Our target was a bacterial glutamine amidotransferase domain-containing protein, possibly just one domain of it: MHIHYLQHVPFEDLGSLEAALLGMGHTIGCTRLYADDPLPTIDDFDALIVMGGPMGVHDEPLYPWLGDEKALLRSVIGDTRKPLLGICLGAQLIATVLGTEVRRNPHREIGWFPLQLDPAFIASRWGDCLADGTFAFHWHGDTFTMPQGSLPIGSSEACLTQGYILDGRIIGLQFHLETTANSAKALISECADELDDSPFVQSAETIMAHSEHFTRINTSAAALVKQWLSGDSEP

We started from this 81-residue minibinder: MTPEEKREVLAAAERFFADPLSDENRAALMAAVEGQPDAPLIARLIRQIRDVFENHPERLWRVGGLKSRGNWAIDDFLGIR

Predicted starting complex, target first:
Amino acid sequence: MHIHYLQHVPFEDLGSLEAALLGMGHTIGCTRLYADDPLPTIDDFDALIVMGGPMGVHDEPLYPWLGDEKALLRSVIGDTRKPLLGICLGAQLIATVLGTEVRRNPHREIGWFPLQLDPAFIASRWGDCLADGTFAFHWHGDTFTMPQGSLPIGSSEACLTQGYILDGRIIGLQFHLETTANSAKALISECADELDDSPFVQSAETIMAHSEHFTRINTSAAALVKQWLSGDSEP
Amino acid sequence: MTPEEKREVLAAAERFFADPLSDENRAALMAAVEGQPDAPLIARLIRQIRDVFENHPERLWRVGGLKSRGNWAIDDFLGIR
């Protein structure tokens, strides 16, 4: 399949997903919104991935391309059955297009925190992709309400809604499974001023001390996207 | 802070983000947060945002994170959470 991804900042690319998708025999295209690359049309790809970024979902005054990006997402959701995956900001953008609320979470959540998976997710065809209690990588301050009719993925102590799966093809993850050690190092370098002593914010030292967490999430990322692209439309 | 004072801070912040190089908009936002515990943080974020627009337009993506950090400080100031 031809997989296209939307990138909002130079340092939040596909991470581990690039090698995983190429290893499965897929081809990859990219729109770098921060570099004014043109958006694709729905005919240019077989599946779409929307990466993270520091933008708010309603920041069109600062980032006018958000309007066209949301229009593309509406077309993928409403006019196709193509797989759609959003990560962090990407999940929030998809949630907005689905008509749900994106708002400030009660806490900023930055670093390694465990996921409490929803029992329905564990029982689903997705449940073997991710273990209950997995320490996922987090870097967010906003949250979303669950899209109507979606399968909830789970929660963390800091954030009640960590993800959704709709119609077996639309996935939103508030957390990161794709982040590599190099990705995290770049994110820390560019966004160091977001690190403080807040309850659910870890130091750069703590984030980088857990090489085993990167390996575990990257394995889960590969399993999830393999299932996502399998052509099975079961919830 | 009264609900009116909160609305004034948020309105001043909105005007600042619409034109961050305006000295008037910067001064209005600083006046609106004067005396608040987070005023020093807001002052630093304002300087960083203006520096991006003036000297580093290729890094405009940074403004989103700085804006978010400032909005957390404003909410923390109001004690809404």

Every structure and outcome here came from prediction, and nothing was measured.

Let's look at the site, which was built mostly from target loops, with the binder's fourth helix lying across them. Early in that helix, W61 rested on the target's V9, P10, F11 and E190, while L60 and V63 met the target's Y63 and L62. Midway along, K67 and R69 paired with the target's acidic D59 and D196. Farther on, W72 lay against target G141 and the stretch from R104 to R108, and binder D75 formed a salt bridge with R104. Each round was compared with the parent, meaning the best design up to that point.

## Round 1: Positions 69 and 72

R69->K/W72->Y was predicted to be deleterious, so the parent stayed. Binder R69 had paired with target D196 while sitting near the like charge of R108, whereas lysine hydrogen-bonded to the backbone of target D193. The tyrosine gained hydrogen bonds to the target backbone at N105, H107 and G141, but lost tryptophan's packing against P106. Those polar contacts may have been a poor trade for the larger ring, though the two changes could not be separated here.

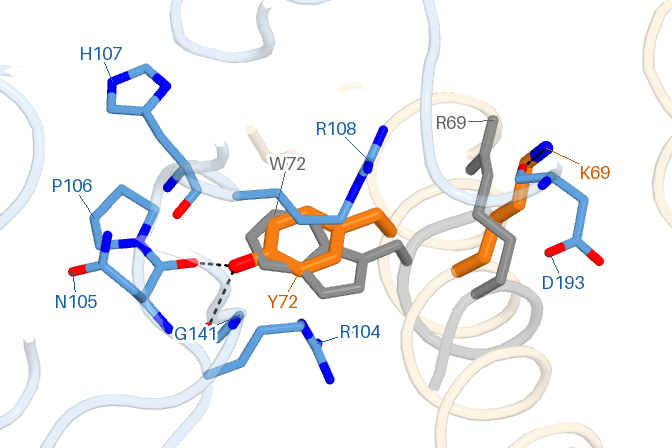
W72->Y and R69->K, with old side chains in gray, new ones in orange, and target residues including R104, P106, R108 and D193 in blue. The close-ups each come from a single predicted structure, whose polar contacts are dashed; the discussion ignores those that don't recur across predictions.

## Round 2: Positions 60, 62 and 66

Next came L60->I/R62->H/L66->H, predicted to be strongly deleterious. The binder could no longer be placed reliably on the target. In the parent, L60 had packed against target Y63 and made a backbone hydrogen bond to it, while R62 and L66 only grazed the target's E190 and D193. Isoleucine branches close to the backbone and suits a helix less well than leucine, which made it a suspect, but either histidine could have contributed.

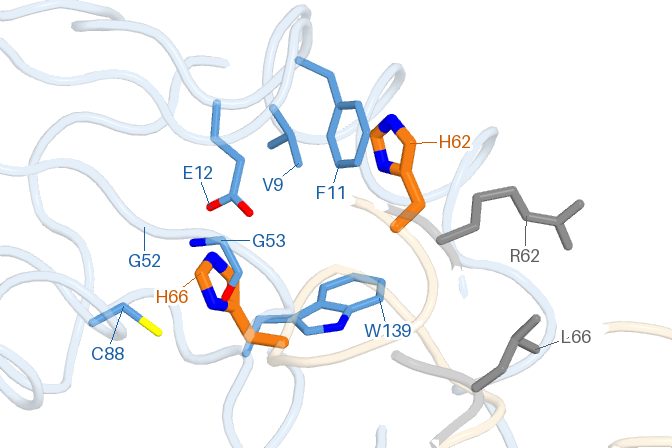
L66->H and R62->H, with the variant laid onto the parent's pose, near target V9, F11, E12 and W139.

## Round 3: Position 65

The single change G65->Y was predicted to be beneficial, and it entered the parent. Glycine, having no side chain, had scarcely reached target P54 and E194. Tyrosine settled against the target's F11, P54 and C191 and hydrogen-bonded to E12. The likely explanation was that the ring filled a largely nonpolar space that glycine had left empty.

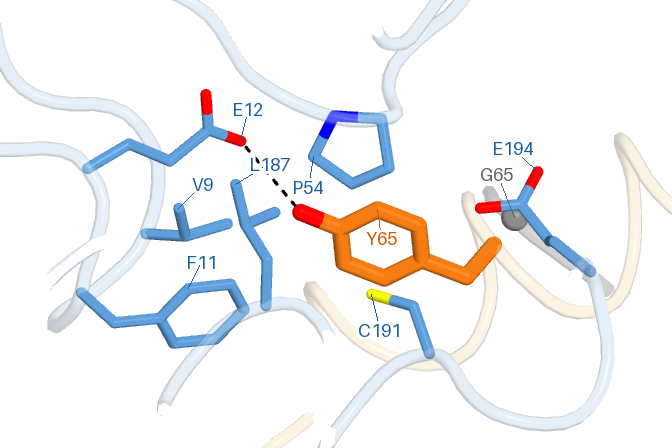
G65->Y among target F11, E12, P54 and C191.

## Round 4: Positions 4 and 77

For E4->R/F77->M, the predicted effect was beneficial, and both changes were carried forward. Neither position made lasting contact with the target, before or after. Elsewhere, binder P20 came to rest on target L62, while binder R69 and N71 lost hydrogen bonds to target D193 and R104, respectively. These contacts did not clearly explain the gain.

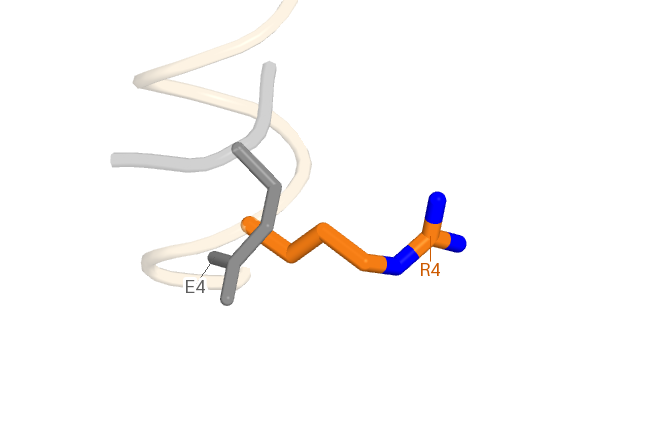
E4->R on the binder, with no target residue close enough to draw.

## Round 5: Positions 44 and 67

R44->Y/K67->W was predicted to be strongly deleterious and was dropped. Binder K67 had lain against target D59 and formed a salt bridge with it, but tryptophan found no stable partner. Position 44, previously out of contact, gained a hydrogen bond to target D193, and binder F17 replaced P20 against target L62. Losing the charge pair was a plausible cause, although the change at 44 may have shared the blame.

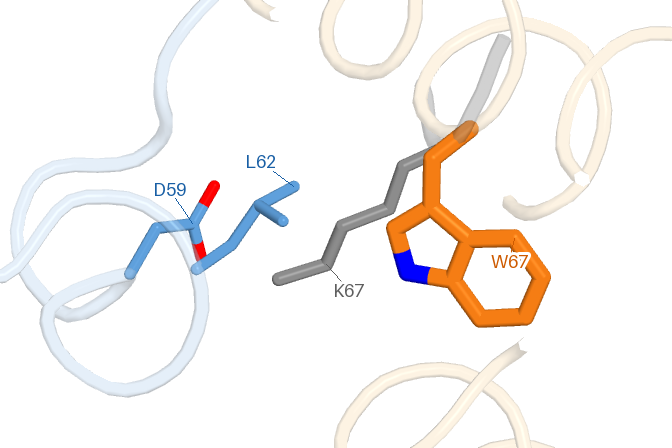
K67->W beside target D59 and L62.

## Round 6: Positions 53, 65 and 71

Together, F53->N/Y65->F/N71->G had a strongly deleterious predicted effect. Phenylalanine at 65 kept the packing against target F11, P54 and C191 and added E194, but lacked the hydroxyl that had bonded to E12. Binder position 53 lost its light touch on target L62, and G71 made a backbone hydrogen bond to target R104. These modest shifts hardly accounted for so large a loss. Glycine and asparagine are poor helix formers, so the binder's own fold may have suffered.

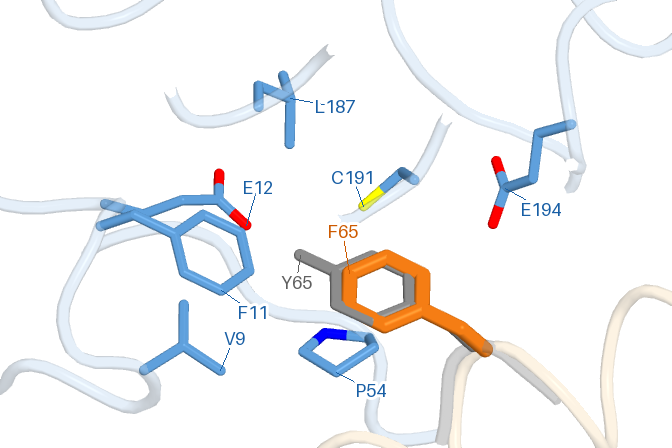
Y65->F with target F11, E12, P54, C191 and E194.

## Round 7: Position 61

On its own, W61->V was predicted to be strongly deleterious. The tryptophan had spread across the target's V9, P10, F11 and E190, and with valine there was no trustworthy arrangement of the complex. Notice that both residues are hydrophobic. Nonpolar character was evidently not enough, and this patch probably needed the reach and broad face of the indole ring.

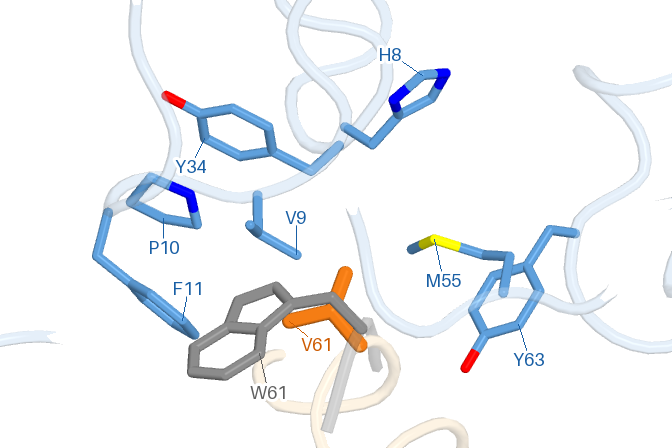
W61->V near target V9, P10, F11 and Y34.

## Round 8: Positions 44, 65 and 81

R44->G/Y65->A/R81->K came out as deleterious in the prediction. Alanine at 65 only brushed target P54 and E194, much as the original glycine had, giving up the tyrosine's contacts. Lysine at 81 also sat more loosely on target P106 than arginine had, while position 44 remained out of contact. Emptying the space filled in round 3 probably explained part of the loss.

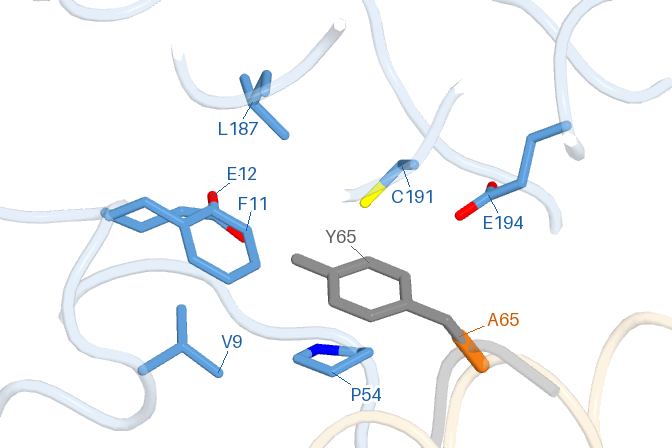
Y65->A with target F11, P54, C191 and E194.

## Round 9: Positions 65, 69 and 72

The combination Y65->R/R69->K/W72->Y was predicted to be strongly deleterious. Binder R65 and K69 both formed salt bridges with target D193. However, position 65 lost target F11 and E12, Y72 traded packing against target P106 and H107 for hydrogen bonds to the backbone, and binder D75 stopped packing against target R104. The new charge pairs apparently could not make up for reduced packing at two aromatic positions.

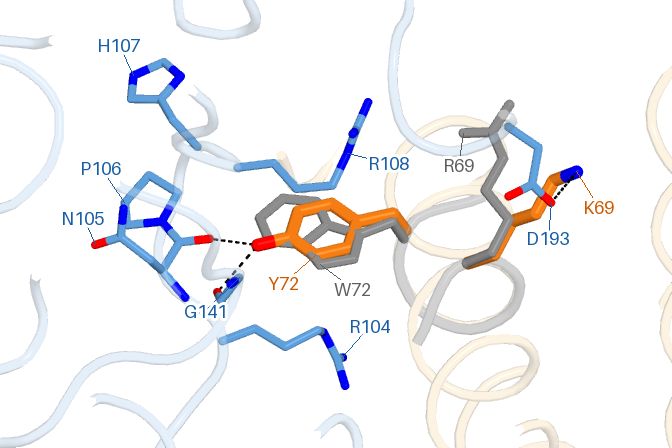
W72->Y and R69->K near target R104, P106, H107 and D193.

## Round 10: Positions 60 and 61

With L60->A/W61->M, the predicted outcome was strongly deleterious. No dependable binding position emerged, so there were no new contacts to read. Alanine removed most of the side chain that had met target Y63, and flexible methionine replaced the ring that had covered target V9, P10 and F11. This fitted round 7, without telling us what L60 contributed by itself.

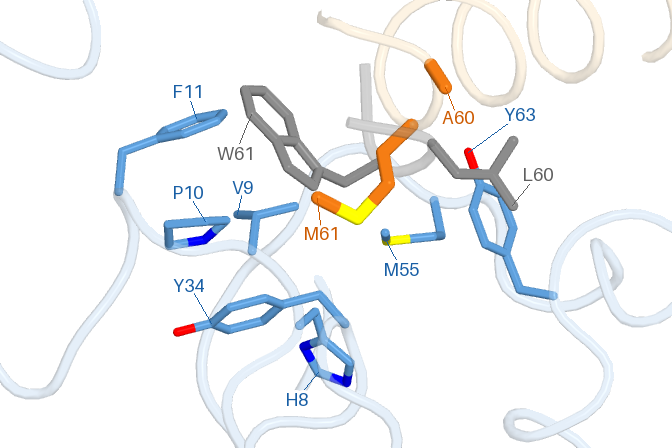
W61->M and L60->A near target V9, P10, F11 and Y63.

## Round 11: Positions 42 and 65

I42->L/Y65->R was predicted to be deleterious. Position 42 stayed off the interface. Arginine at 65 still lay against target P54 and C191 and formed salt bridges with D193 and E194, and binder R69 also paired with D193. Gone were the tyrosine's contacts with target F11 and E12. Despite the acids around its rim, this hollow seemed to prefer a ring to a positive charge.

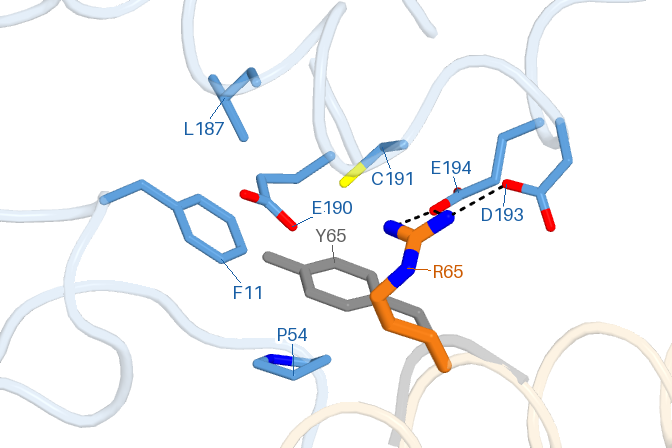
Y65->R among target F11, P54, C191, D193 and E194.

## Round 12: Positions 44, 70 and 71

R44->E/G70->A/N71->D was predicted to be beneficial, and all three changes joined the parent. Asparagine at 71 had only skimmed target R104, whereas aspartate packed against it and formed a salt bridge. Binder R69 also gained packing and a salt bridge with target D193. Positions 44 and 70 had no regular target contact before or after, though alanine may have steadied the helix. Pairing an acid with R104 was the most visible explanation, but it was never tested alone.

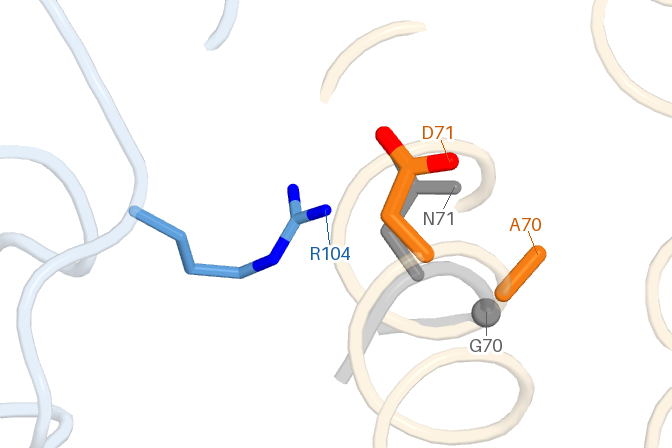
N71->D and G70->A beside target R104.

## Round 13: Position 72

Tried alone, W72->Y was predicted to be deleterious. Tyrosine kept the packing against target R104, R108 and G141 and hydrogen-bonded to the backbone of N105 and G141, but no longer covered P106 and H107. Elsewhere, binder R81 gained a hydrogen bond to the backbone of target P106, and binder R69 lost its packing against target D193. This time the loss belonged to one change, suggesting that broad coverage of this loop mattered more than added hydrogen bonds.

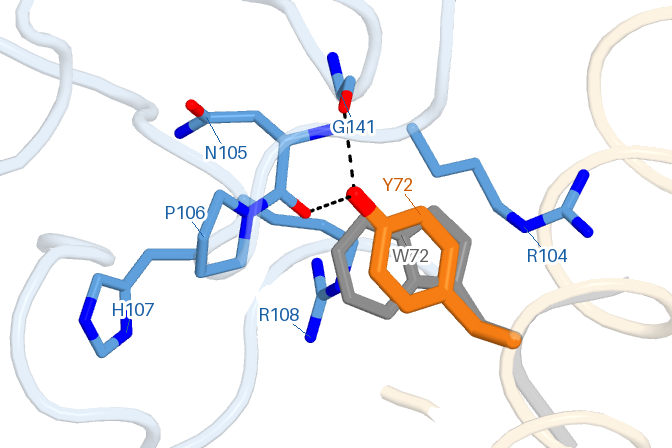
W72->Y against target R104 through R108 and G141.

## Round 14: Positions 60, 67 and 72

The prediction for L60->V/K67->R/W72->E was strongly deleterious, and it left the binder's placement uncertain. These changes struck three contact points at once: target Y63, target D59 and the target stretch from R104 to R108. Glutamate might look suited to those arginines, but it offers little of tryptophan's surface, and valine is shorter than leucine. We could not apportion the damage among them.

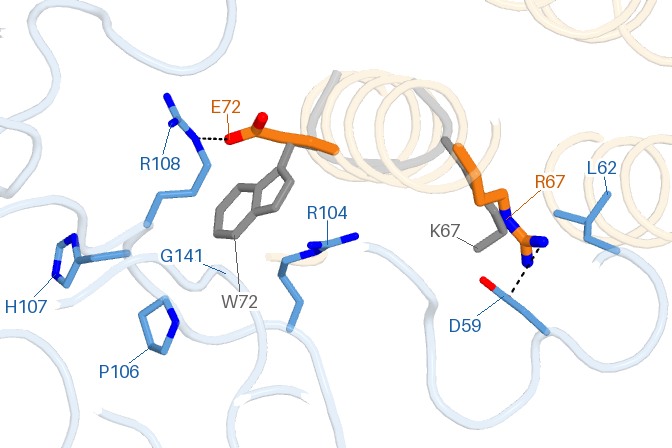
W72->E and K67->R with target D59, R104, P106 and R108.

## Round 15: Position 67

K67->R by itself had a deleterious predicted effect. Arginine preserved the salt bridge with target D59 but lost the packing that lysine had made against it. So charge was not the whole story, and lysine's slimmer end may simply have fitted better than a wide guanidinium group.

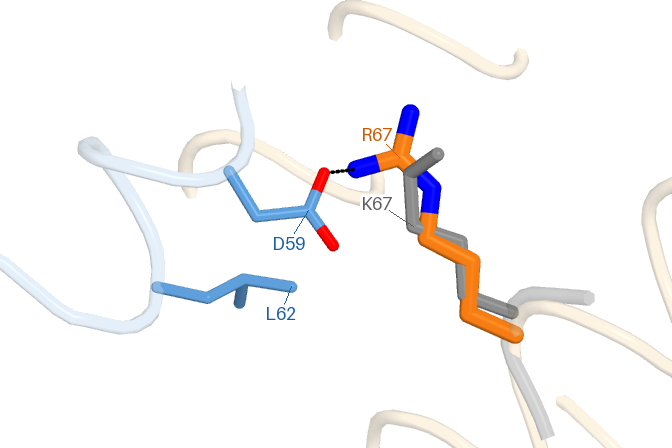
K67->R next to target D59 and L62.

## Round 16: Positions 65 and 72

Y65->G/W72->Y was predicted to be deleterious, and the parent stood. Glycine gave up the packing against target F11, P54 and C191, leaving only faint contact with P54 and E194. Tyrosine at 72 again exchanged coverage of target P106 and H107 for hydrogen bonds to the backbone. The result agreed with the single changes of rounds 3 and 13.

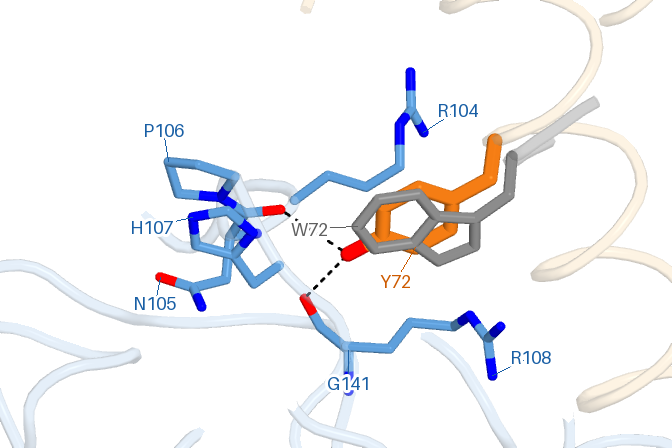
W72->Y with target R104, N105, P106, H107, R108 and G141.

## The resulting design

The best design was the one from round 12: MTPREKREVLAAAERFFADPLSDENRAALMAAVEGQPDAPLIAELIRQIRDVFENHPERLWRVGYLKSRADWAIDDMLGIR

It carried E4->R/R44->E/G65->Y/G70->A/N71->D/F77->M and was predicted to be far better than the start, with a confidently modelled interface.

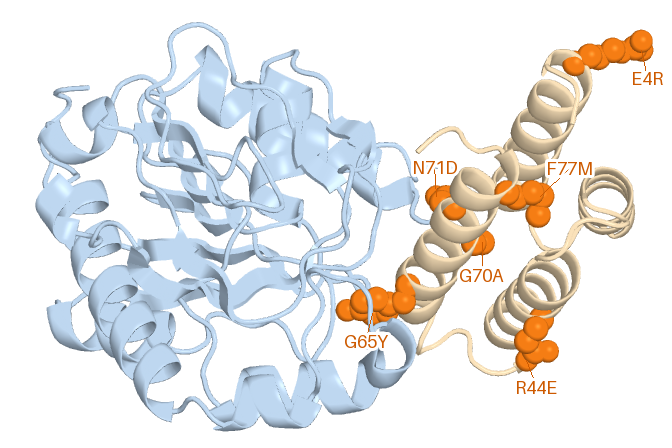
The whole final complex, with the target in pale blue, the binder in pale orange and side chains that differ from the start as orange spheres.

So what did this target want from a binder? The predictions favored a helix presenting three large aromatic side chains: W61 over target V9, P10 and F11, Y65 against target F11, P54 and C191, and W72 across target R104, P106, H107, R108 and G141. The hydrogen bond from Y65 to target E12 was absent from the final design, so packing seemed to be its more lasting contribution. Binder L60 against target Y63 also looked worth keeping, although it was never changed alone.

Around those anchors, the predictions favored complementary charges. Lysine at 67 suited target D59 better than arginine did. The best design also set D71 and D75 against target R104, R69 against target D193 and R59 against target E190, though none of those pairs was tested in isolation.

They disfavored shrinking the aromatic anchors, leaving the space at 65 empty, and giving up broad packing to gain hydrogen bonds or salt bridges. On this surface, the favored approach was to add polar contacts while keeping the packing intact.